# Reshaping a minibinder against a Methylopila toxin

The target, a toxin from Methylopila or one domain of it: MAYRTTAAAKADLFALFRYGVENFGVAKADAYFSDLLDALDLVSDAPGVGVARPELDPPCRVLFHRLHAIYYGVESDGGVLILRVLHATRDWRRHL

The starting binder, 83 residues long: MKEEEEEEEEEDEMSEEELKEILKAFVGEVKKKTKDPKKRVEYFELIFRFLLKFLERFAKKDEASKKEAEIFKKLFKEIKKKV

This is the structural model for those sequences.
Amino acid sequence: MAYRTTAAAKADLFALFRYGVENFGVAKADAYFSDLLDALDLVSDAPGVGVARPELDPPCRVLFHRLHAIYYGVESDGGVLILRVLHATRDWRRHL
Amino acid sequence: MKEEEEEEEEEDEMSEEELKEILKAFVGEVKKKTKDPKKRVEYFELIFRFLLKFLERFAKKDEASKKEAEIFKKLFKEIKKKV
Repeated sequence: MAYRTTAAAKADLFALFRYGVENFGVAKADAYFSDLLDALDLVSDAPGVGVARPELDPPCRVLFHRLHAIYYGVESDGGVLILRVLHATRDWRRHL
Repeated sequence: MKEEEEEEEEEDEMSEEELKEILKAFVGEVKKKTKDPKKRVEYFELIFRFLLKFLERFAKKDEASKKEAEIFKKLFKEIKKKV
């Protein structure tokens, strides 16, 4: 199955790539970002790998990958919608 | 007094302004890296080449991402002149 990304998730991904370029250089940022995108493919292929978080708004599943948490939902057609990609220690609800 | 949401809201799309702000952030990084205009352009092109790789990967996933990638390419050409 393929995945889709929300505008918010795309913004998260671009911001983390920018952070990587600023702090570690383009080559290291590319390596980490490519690995993260591979994790999104994993989630798309096996949506059950994440932990269900029904208490979140919106209710979703979360997969922790290295330094980031991937928040996603499973759509009615079995497709995956990537909702956010946030630093693993960040409580994004409290910062909005 | 007119605030119109013309977008369908059905697909979650990044606006052209949001995409522009992303590229402008990289311009700031490029300017910090070097003061040489030619090297600024070269570095900005390198960054965009990696971004384009990721955009193309997203574009294979949905139609909104395809539209965003085309806008992004247009903005890149415009913003590159300002590096």

The site is mostly helical. Target Phe14, Phe17, Phe33 and Leu37 offer a hydrophobic surface, flanked by basic Arg4, Lys10 and Arg18 and acidic Asp30, Asp38 and Asp41. All structures and binding outcomes here are computational estimates, and none has been measured.

Every replacement is in the binder. Each variant is built on and compared with the current lead, initially the starting binder.

## Phe26 to Leu, Lys53 to Gln, Arg57 to Ala, Phe72 to Gln

What follows from giving up aromatic rings and positive charges together?

Result: The variant is predicted to bind far worse, and no reliable pose emerges. In the lead, Phe26 rests on target Phe17, Arg18 and Val21, Lys53 pairs with target Asp30, and Arg57 with target Asp38 and Asp41. Phe72 is peripheral. Losing the salt bridges plausibly hurts, but no replacement is isolated.

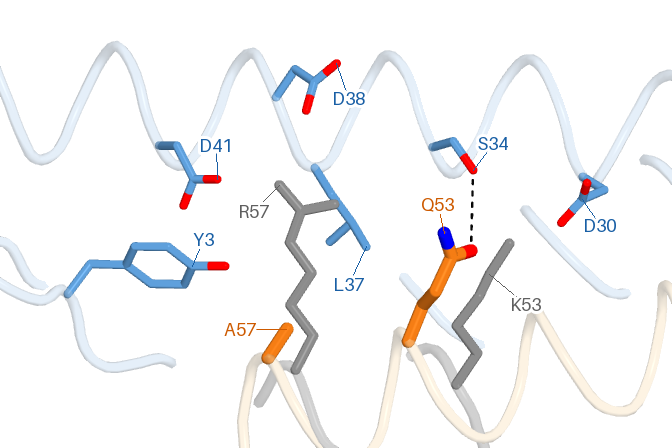
Arg57 to Ala and Lys53 to Gln near target Asp30, Asp38 and Asp41, with old side chains gray, new ones orange and target residues blue. In every panel, a dashed line is a polar contact in that particular model; the discussion ignores those that don't recur across predictions.

## Met14 to Glu, Glu29 to Arg

How does a new acid in the loop combine with a charge reversal in helix 2?

Result: Predicted affinity is much lower, again without a dependable pose. Arg29 could relieve repulsion from target Glu22, but Glu14 puts charge where methionine covers target Ala7, Lys10, Ala11 and Phe14, perhaps at greater cost.

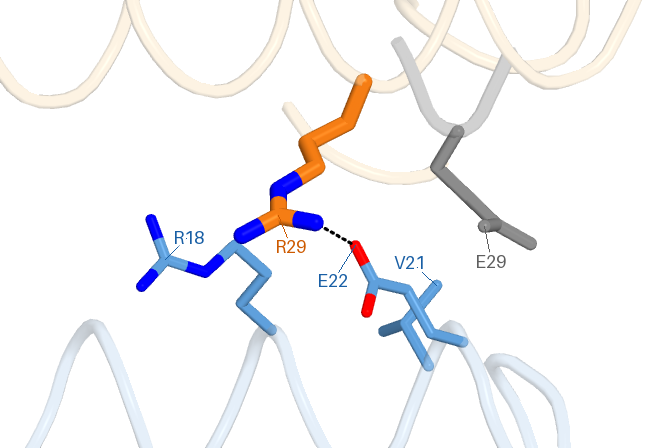
Glu29 to Arg beside target Arg18, Val21 and Glu22.

## Met14 to Leu, Ala25 to Gly

What if both positions change but remain uncharged?

Result: Predicted binding is essentially unchanged, and the lead stands. Leu14 keeps methionine's contacts except target Ala11, while Gly25 only grazes target Arg18, against which alanine rests.

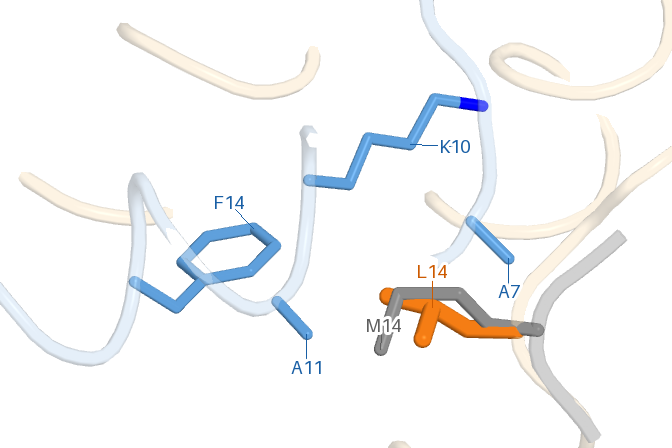
Met14 to Leu among target Ala7, Lys10, Ala11 and Phe14.

## Glu11 to Arg, Ala25 to Gly, Lys61 to Tyr

How does that glycine fare with different partners?

Result: The predicted effect is positive, and this becomes the current lead. Position 11, previously unengaged, forms a backbone-to-backbone hydrogen bond with target Ala7. The Gly25 backbone bonds to target Arg18. Tyr61 stays against target Ala2 and Tyr3 but gives up lysine's salt bridge to target Asp41, while binder Asp62 gains one to target Lys10. The credit cannot be divided.

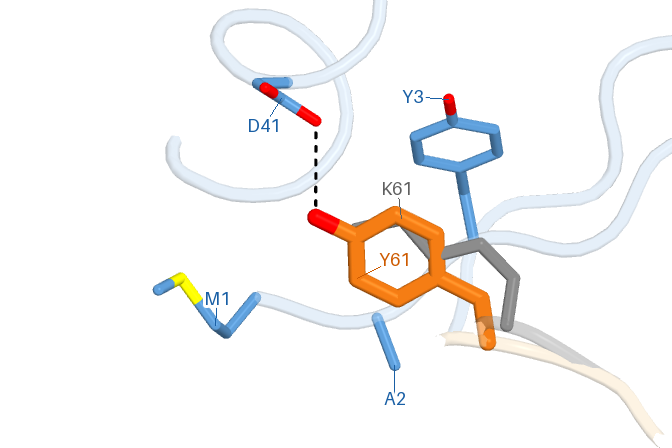
Lys61 to Tyr near target Ala2, Tyr3 and Asp41.

## Glu7 to Ser, Asp12 to Thr, Ile22 to Leu, Glu68 to Asp

What comes of trimming acids and exchanging one branched side chain for another?

Result: The calculation shows no real preference, so the lead stays. Thr12 loses the salt bridge to target Arg4, Leu22 adds contact with target Ala11, and Asp68 still pairs with target Lys10. Position 7 remains unengaged. Gains and losses may cancel.

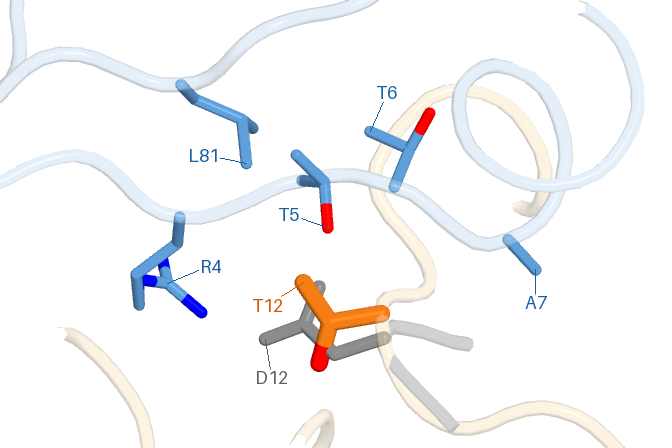
Asp12 to Thr near target Arg4, Thr5, Thr6 and Ala7.

## Met14 to Leu, Phe54 to Met, Asp62 to Glu

What happens when a central ring becomes a flexible chain, alongside two conservative replacements?

Result: This variant is expected to be a weaker binder. Met54 reaches target Leu13 and Phe14 but leaves target Phe17. Glu62 trades the salt bridge with target Lys10 for hydrogen bonds to target Thr5, and Leu14 again misses target Ala11. Lost aromatic packing may contribute.

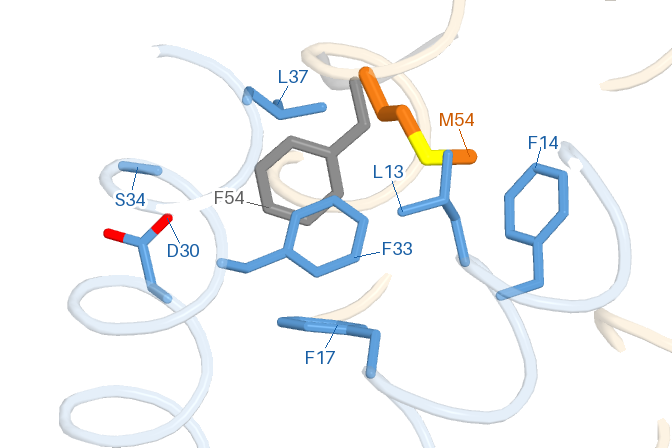
Phe54 to Met among target Leu13, Phe14, Phe17, Phe33 and Leu37.

## Glu29 to Asp, Phe54 to Met

How does the same methionine do with a shorter acid at position 29?

Result: It is disfavored by the calculation. Asp29 leaves target Glu22 and pairs with target Arg18, which looks helpful. Met54, however, lacks the ring's contacts with target Phe17 and Phe33, possibly a larger loss.

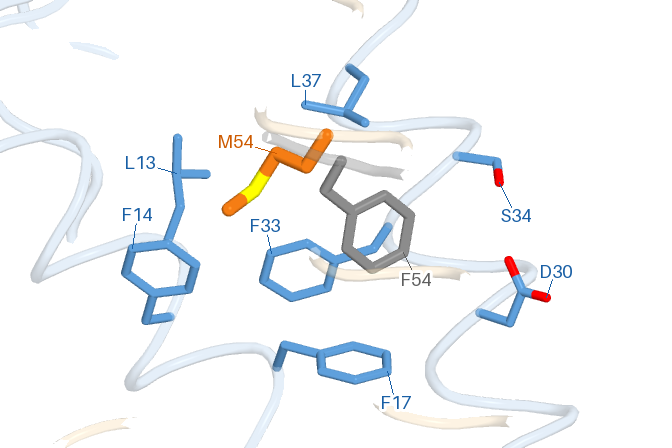
Phe54 to Met facing target Phe14, Phe17, Phe33 and Leu37.

## Glu29 to Asp, Lys53 to Arg, Asp62 to Glu

Does side-chain length matter when every charge is preserved?

Result: Predicted affinity is lower. Arg53 and Glu62 keep the salt bridges to target Asp30 and Lys10. Asp29 pairs with target Arg18 but stays near target Glu22, and binder Phe26 slips off target Val21. The contacts give no clear cause.

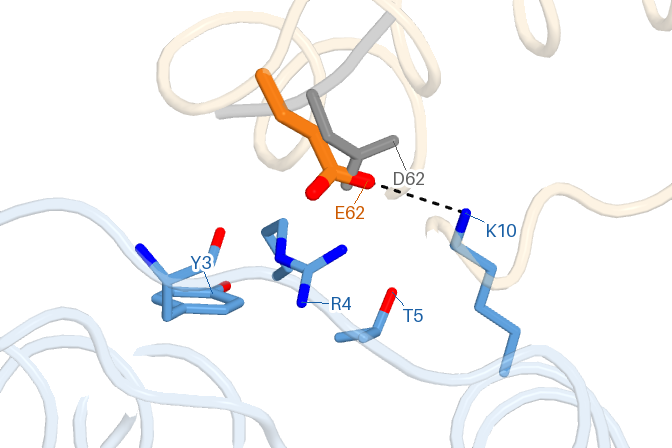
Asp62 to Glu near target Arg4, Thr5 and Lys10.

## Phe54 to Met, Asp62 to Glu

What does this pair do alone?

Result: The predicted effect is negative. Glu62 now engages target Arg4, Thr5 and Lys10, yet Met54 again lacks the contacts with target Phe17 and Phe33. In this setting, extra polar bonds apparently do not make up for the ring.

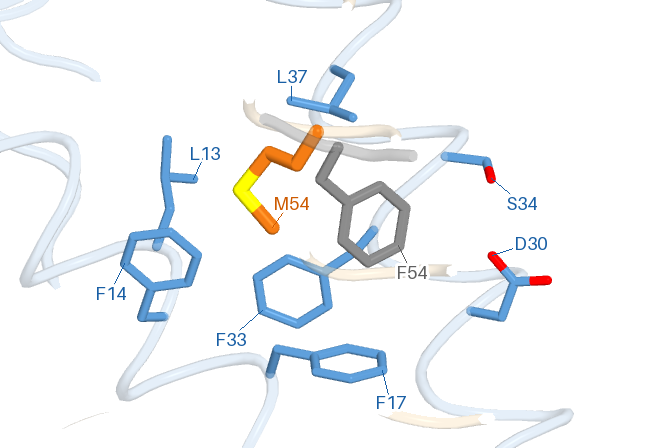
Phe54 to Met beside target Leu13, Phe14, Phe17 and Phe33.

## Tyr43 to Glu, Lys53 to Arg, Asp62 to Glu

What if two longer charged side chains accompany a new acid in helix 3?

Result: A much weaker binder is expected. Arg53 adds a hydrogen bond to target Ser34, and Glu62 bonds to target Thr5. But Glu43 scarcely reaches target Val26, which tyrosine covers. Swapping that hydrophobic contact for a charge is the likeliest cost.

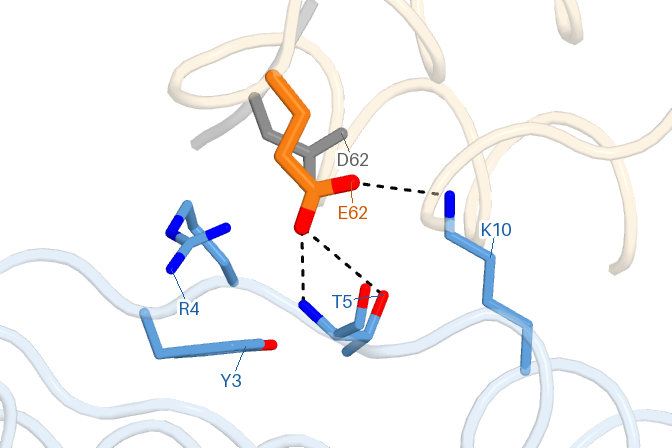
Asp62 to Glu alongside target Tyr3, Arg4, Thr5 and Lys10.

## Phe50 to Val, Lys53 to Arg, Phe54 to Met, Asp62 to Glu

What happens when the neighboring rings at 50 and 54 are replaced together?

Result: The variant is predicted to bind better and becomes the current lead. Val50 keeps contact with target Phe17 and Asp30 and exchanges target Val26 for Phe33. Met54 spans target Leu13, Phe14, Phe33 and Leu37. Arg53 holds target Asp30 and Ser34, and Glu62 holds target Thr5 and Lys10.

Since Met54 with Glu62 alone is disfavored, the reversal comes from adding Val50, Arg53 or both. The smaller valine may let helix 3 settle differently, as binder Leu51 now also reaches target Phe33.

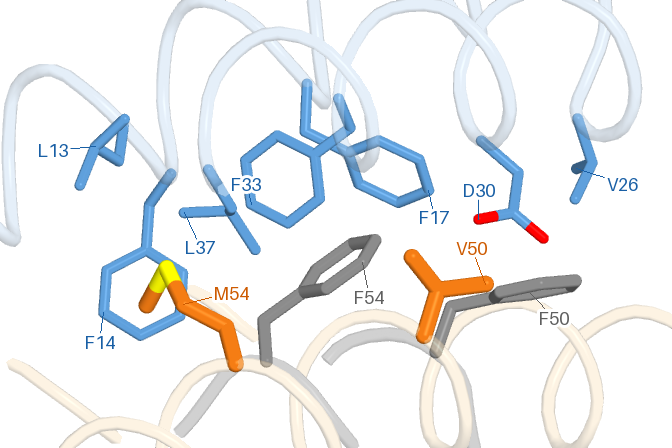
Phe54 to Met and Phe50 to Val against target Phe14, Phe17, Phe33 and Leu37.

## Arg11 to Tyr, Val50 to Tyr

How do tyrosines suit these two positions?

Result: They are strongly disfavored by the calculation. Tyr11 loses the backbone bond to target Ala7. Tyr50 keeps valine's partners and bonds to the backbone of target Ser34, but binder Leu51 leaves target Phe33. Renewed bulk may disturb the packing, though the loop change could matter as much.

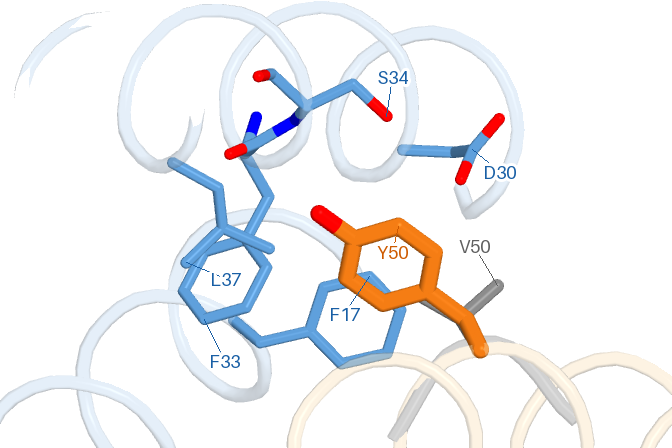
Val50 to Tyr near target Phe17, Asp30, Phe33 and Ser34.

## Met14 to Leu, Leu51 to Met

What if a methionine and a leucine trade places?

Result: Predicted affinity is higher, making this the current lead. Leu14 retains target Ala7 and Phe14 but not Lys10 or Ala11. Met51 retains target Phe14 and Phe17 but not Phe33. These shrinking contacts do not explain the gain, although flexible methionine might fit more comfortably between the rings.

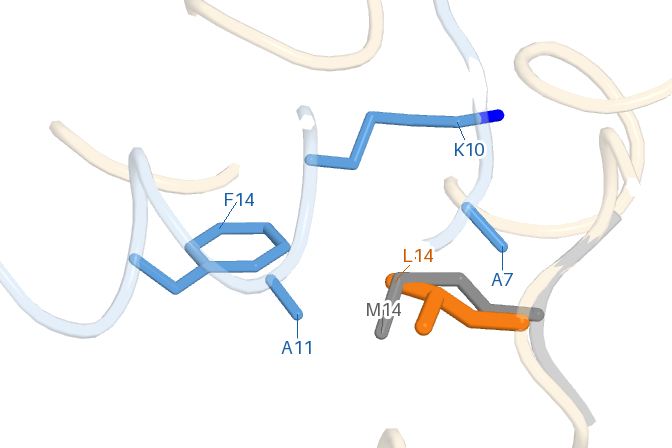
Met14 to Leu beside target Ala7, Lys10, Ala11 and Phe14.

## Glu10 to Lys, Ile47 to Phe, Glu62 to Lys, Ala64 to Lys

How does the site respond to added lysines and a larger hydrophobe?

Result: The predicted effect is strongly negative. Lys62 loses the bonds to target Thr5 and Lys10 and sits near target Arg4, where repulsion is likely. Lys10 of the binder leaves target Thr6, and Lys64 finds no steady partner. Phe47 shifts from target Val26 toward Phe17, while binder Phe26 and Tyr43 lose contact with target Val21 and Val26, respectively.

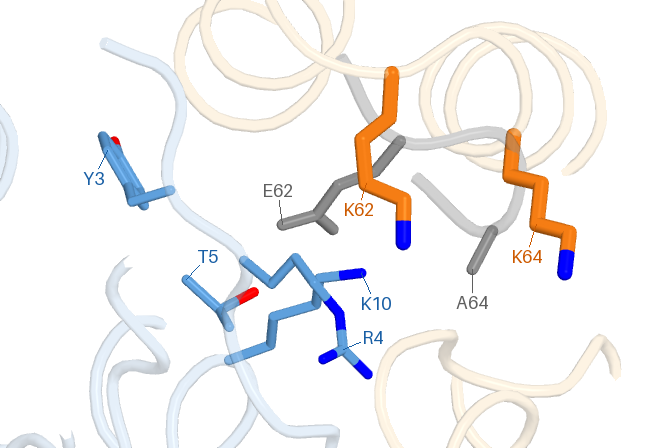
Glu62 to Lys and Ala64 to Lys near target Arg4, Thr5 and Lys10.

## Phe26 to Arg, Met51 to Ser

What do polar side chains do at these positions?

Result: The variant is expected to be a far weaker binder. Arg26 touches only target Arg18, abandoning Phe17 and Val21, and Ser51 keeps only target Phe14. Both withdraw from target Phe17, suggesting that this ring needs hydrophobic cover.

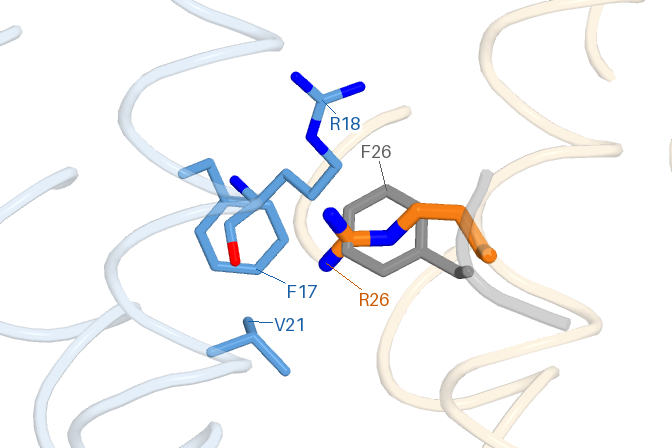
Phe26 to Arg beside target Phe17, Arg18 and Val21.

## Ile47 to Leu, Met51 to Val, Glu62 to Ser

What comes of reshaping two hydrophobes while removing an acid?

Result: Predicted affinity falls sharply. Leu47 and Val51 keep their predecessors' partners, and Leu47 adds target Phe17. Ser62, however, loses glutamate's whole network, and binder Gly25 and Phe26 let go of target Arg18 and Val21, respectively. The missing acid and shifted packing may both contribute.

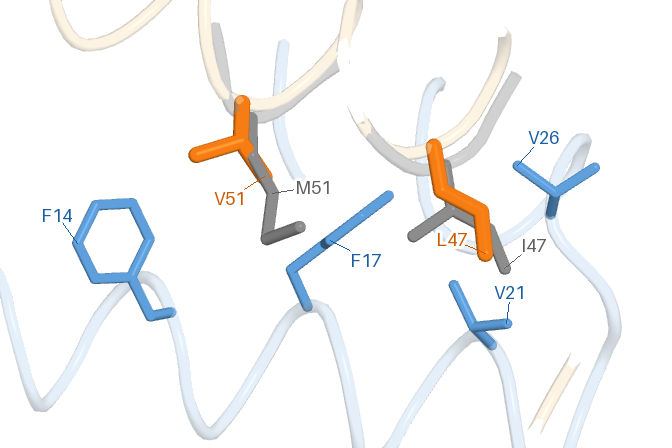
Ile47 to Leu and Met51 to Val near target Phe14, Phe17, Val21 and Val26.

## Glu4 to Gln, Glu5 to Gln

Does charge in the first helix matter?

Result: Predicted binding stays about level, and the lead is kept. Gln4 loses the salt bridge to target Arg84, and position 5 has no steady partner either way. That outlying bridge seems dispensable.

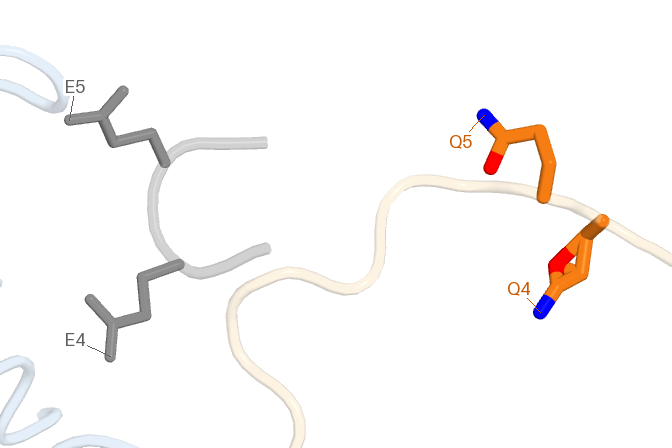
Glu4 to Gln and Glu5 to Gln, with the old binder laid onto the new pose and no target residue close enough to draw.

## The final design and what the target wants

The best design overall comes from Met14 to Leu with Leu51 to Met, and also carries Arg11, Gly25, Val50, Arg53, Met54, Tyr61 and Glu62. It is predicted to bind far better than the starting binder, with a confidently modelled interface.

Its sequence: MKEEEEEEEERDELSEEELKEILKGFVGEVKKKTKDPKKRVEYFELIFRVMLRMLERFAKYEEASKKEAEIFKKLFKEIKKKV

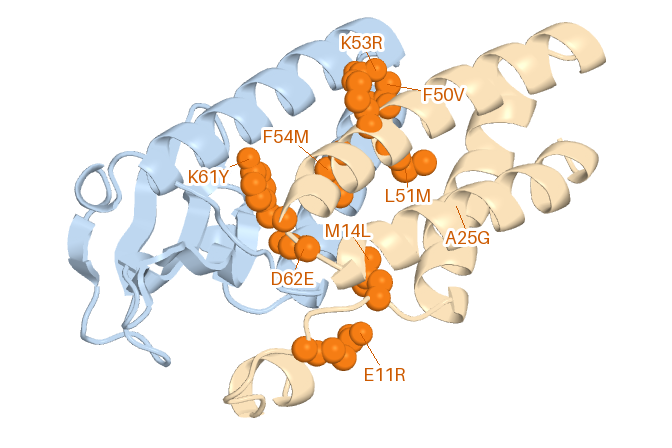
The final complex, with the target pale blue, the binder pale orange and side chains that differ from the start as orange spheres.

The predictions favor continuous hydrophobic cover of the target's helices. Binder Leu14, Phe26, Met51 and Phe58 cover target Phe14, Phe17 and Leu37 between them, while binder Tyr43 and Ile47 meet target Val26. Small Val50 and flexible Met54 are favored as a combination, alongside Arg53.

Around this core, the predictions favor complementary charge: basic residues at binder 53 and 57 for target Asp30, Asp38 and Asp41, and an acid at binder 62 near target Arg4 and Lys10. Binder Arg11 and Gly25 add backbone hydrogen bonds.

They disfavor variants that put charge at binder 14, 26 or 43, serine at 51, lysine or serine at 62, or tyrosines at 11 and 50. Because these replacements come in groups, each warning is an inference, and extra contacts alone do not guarantee higher predicted affinity.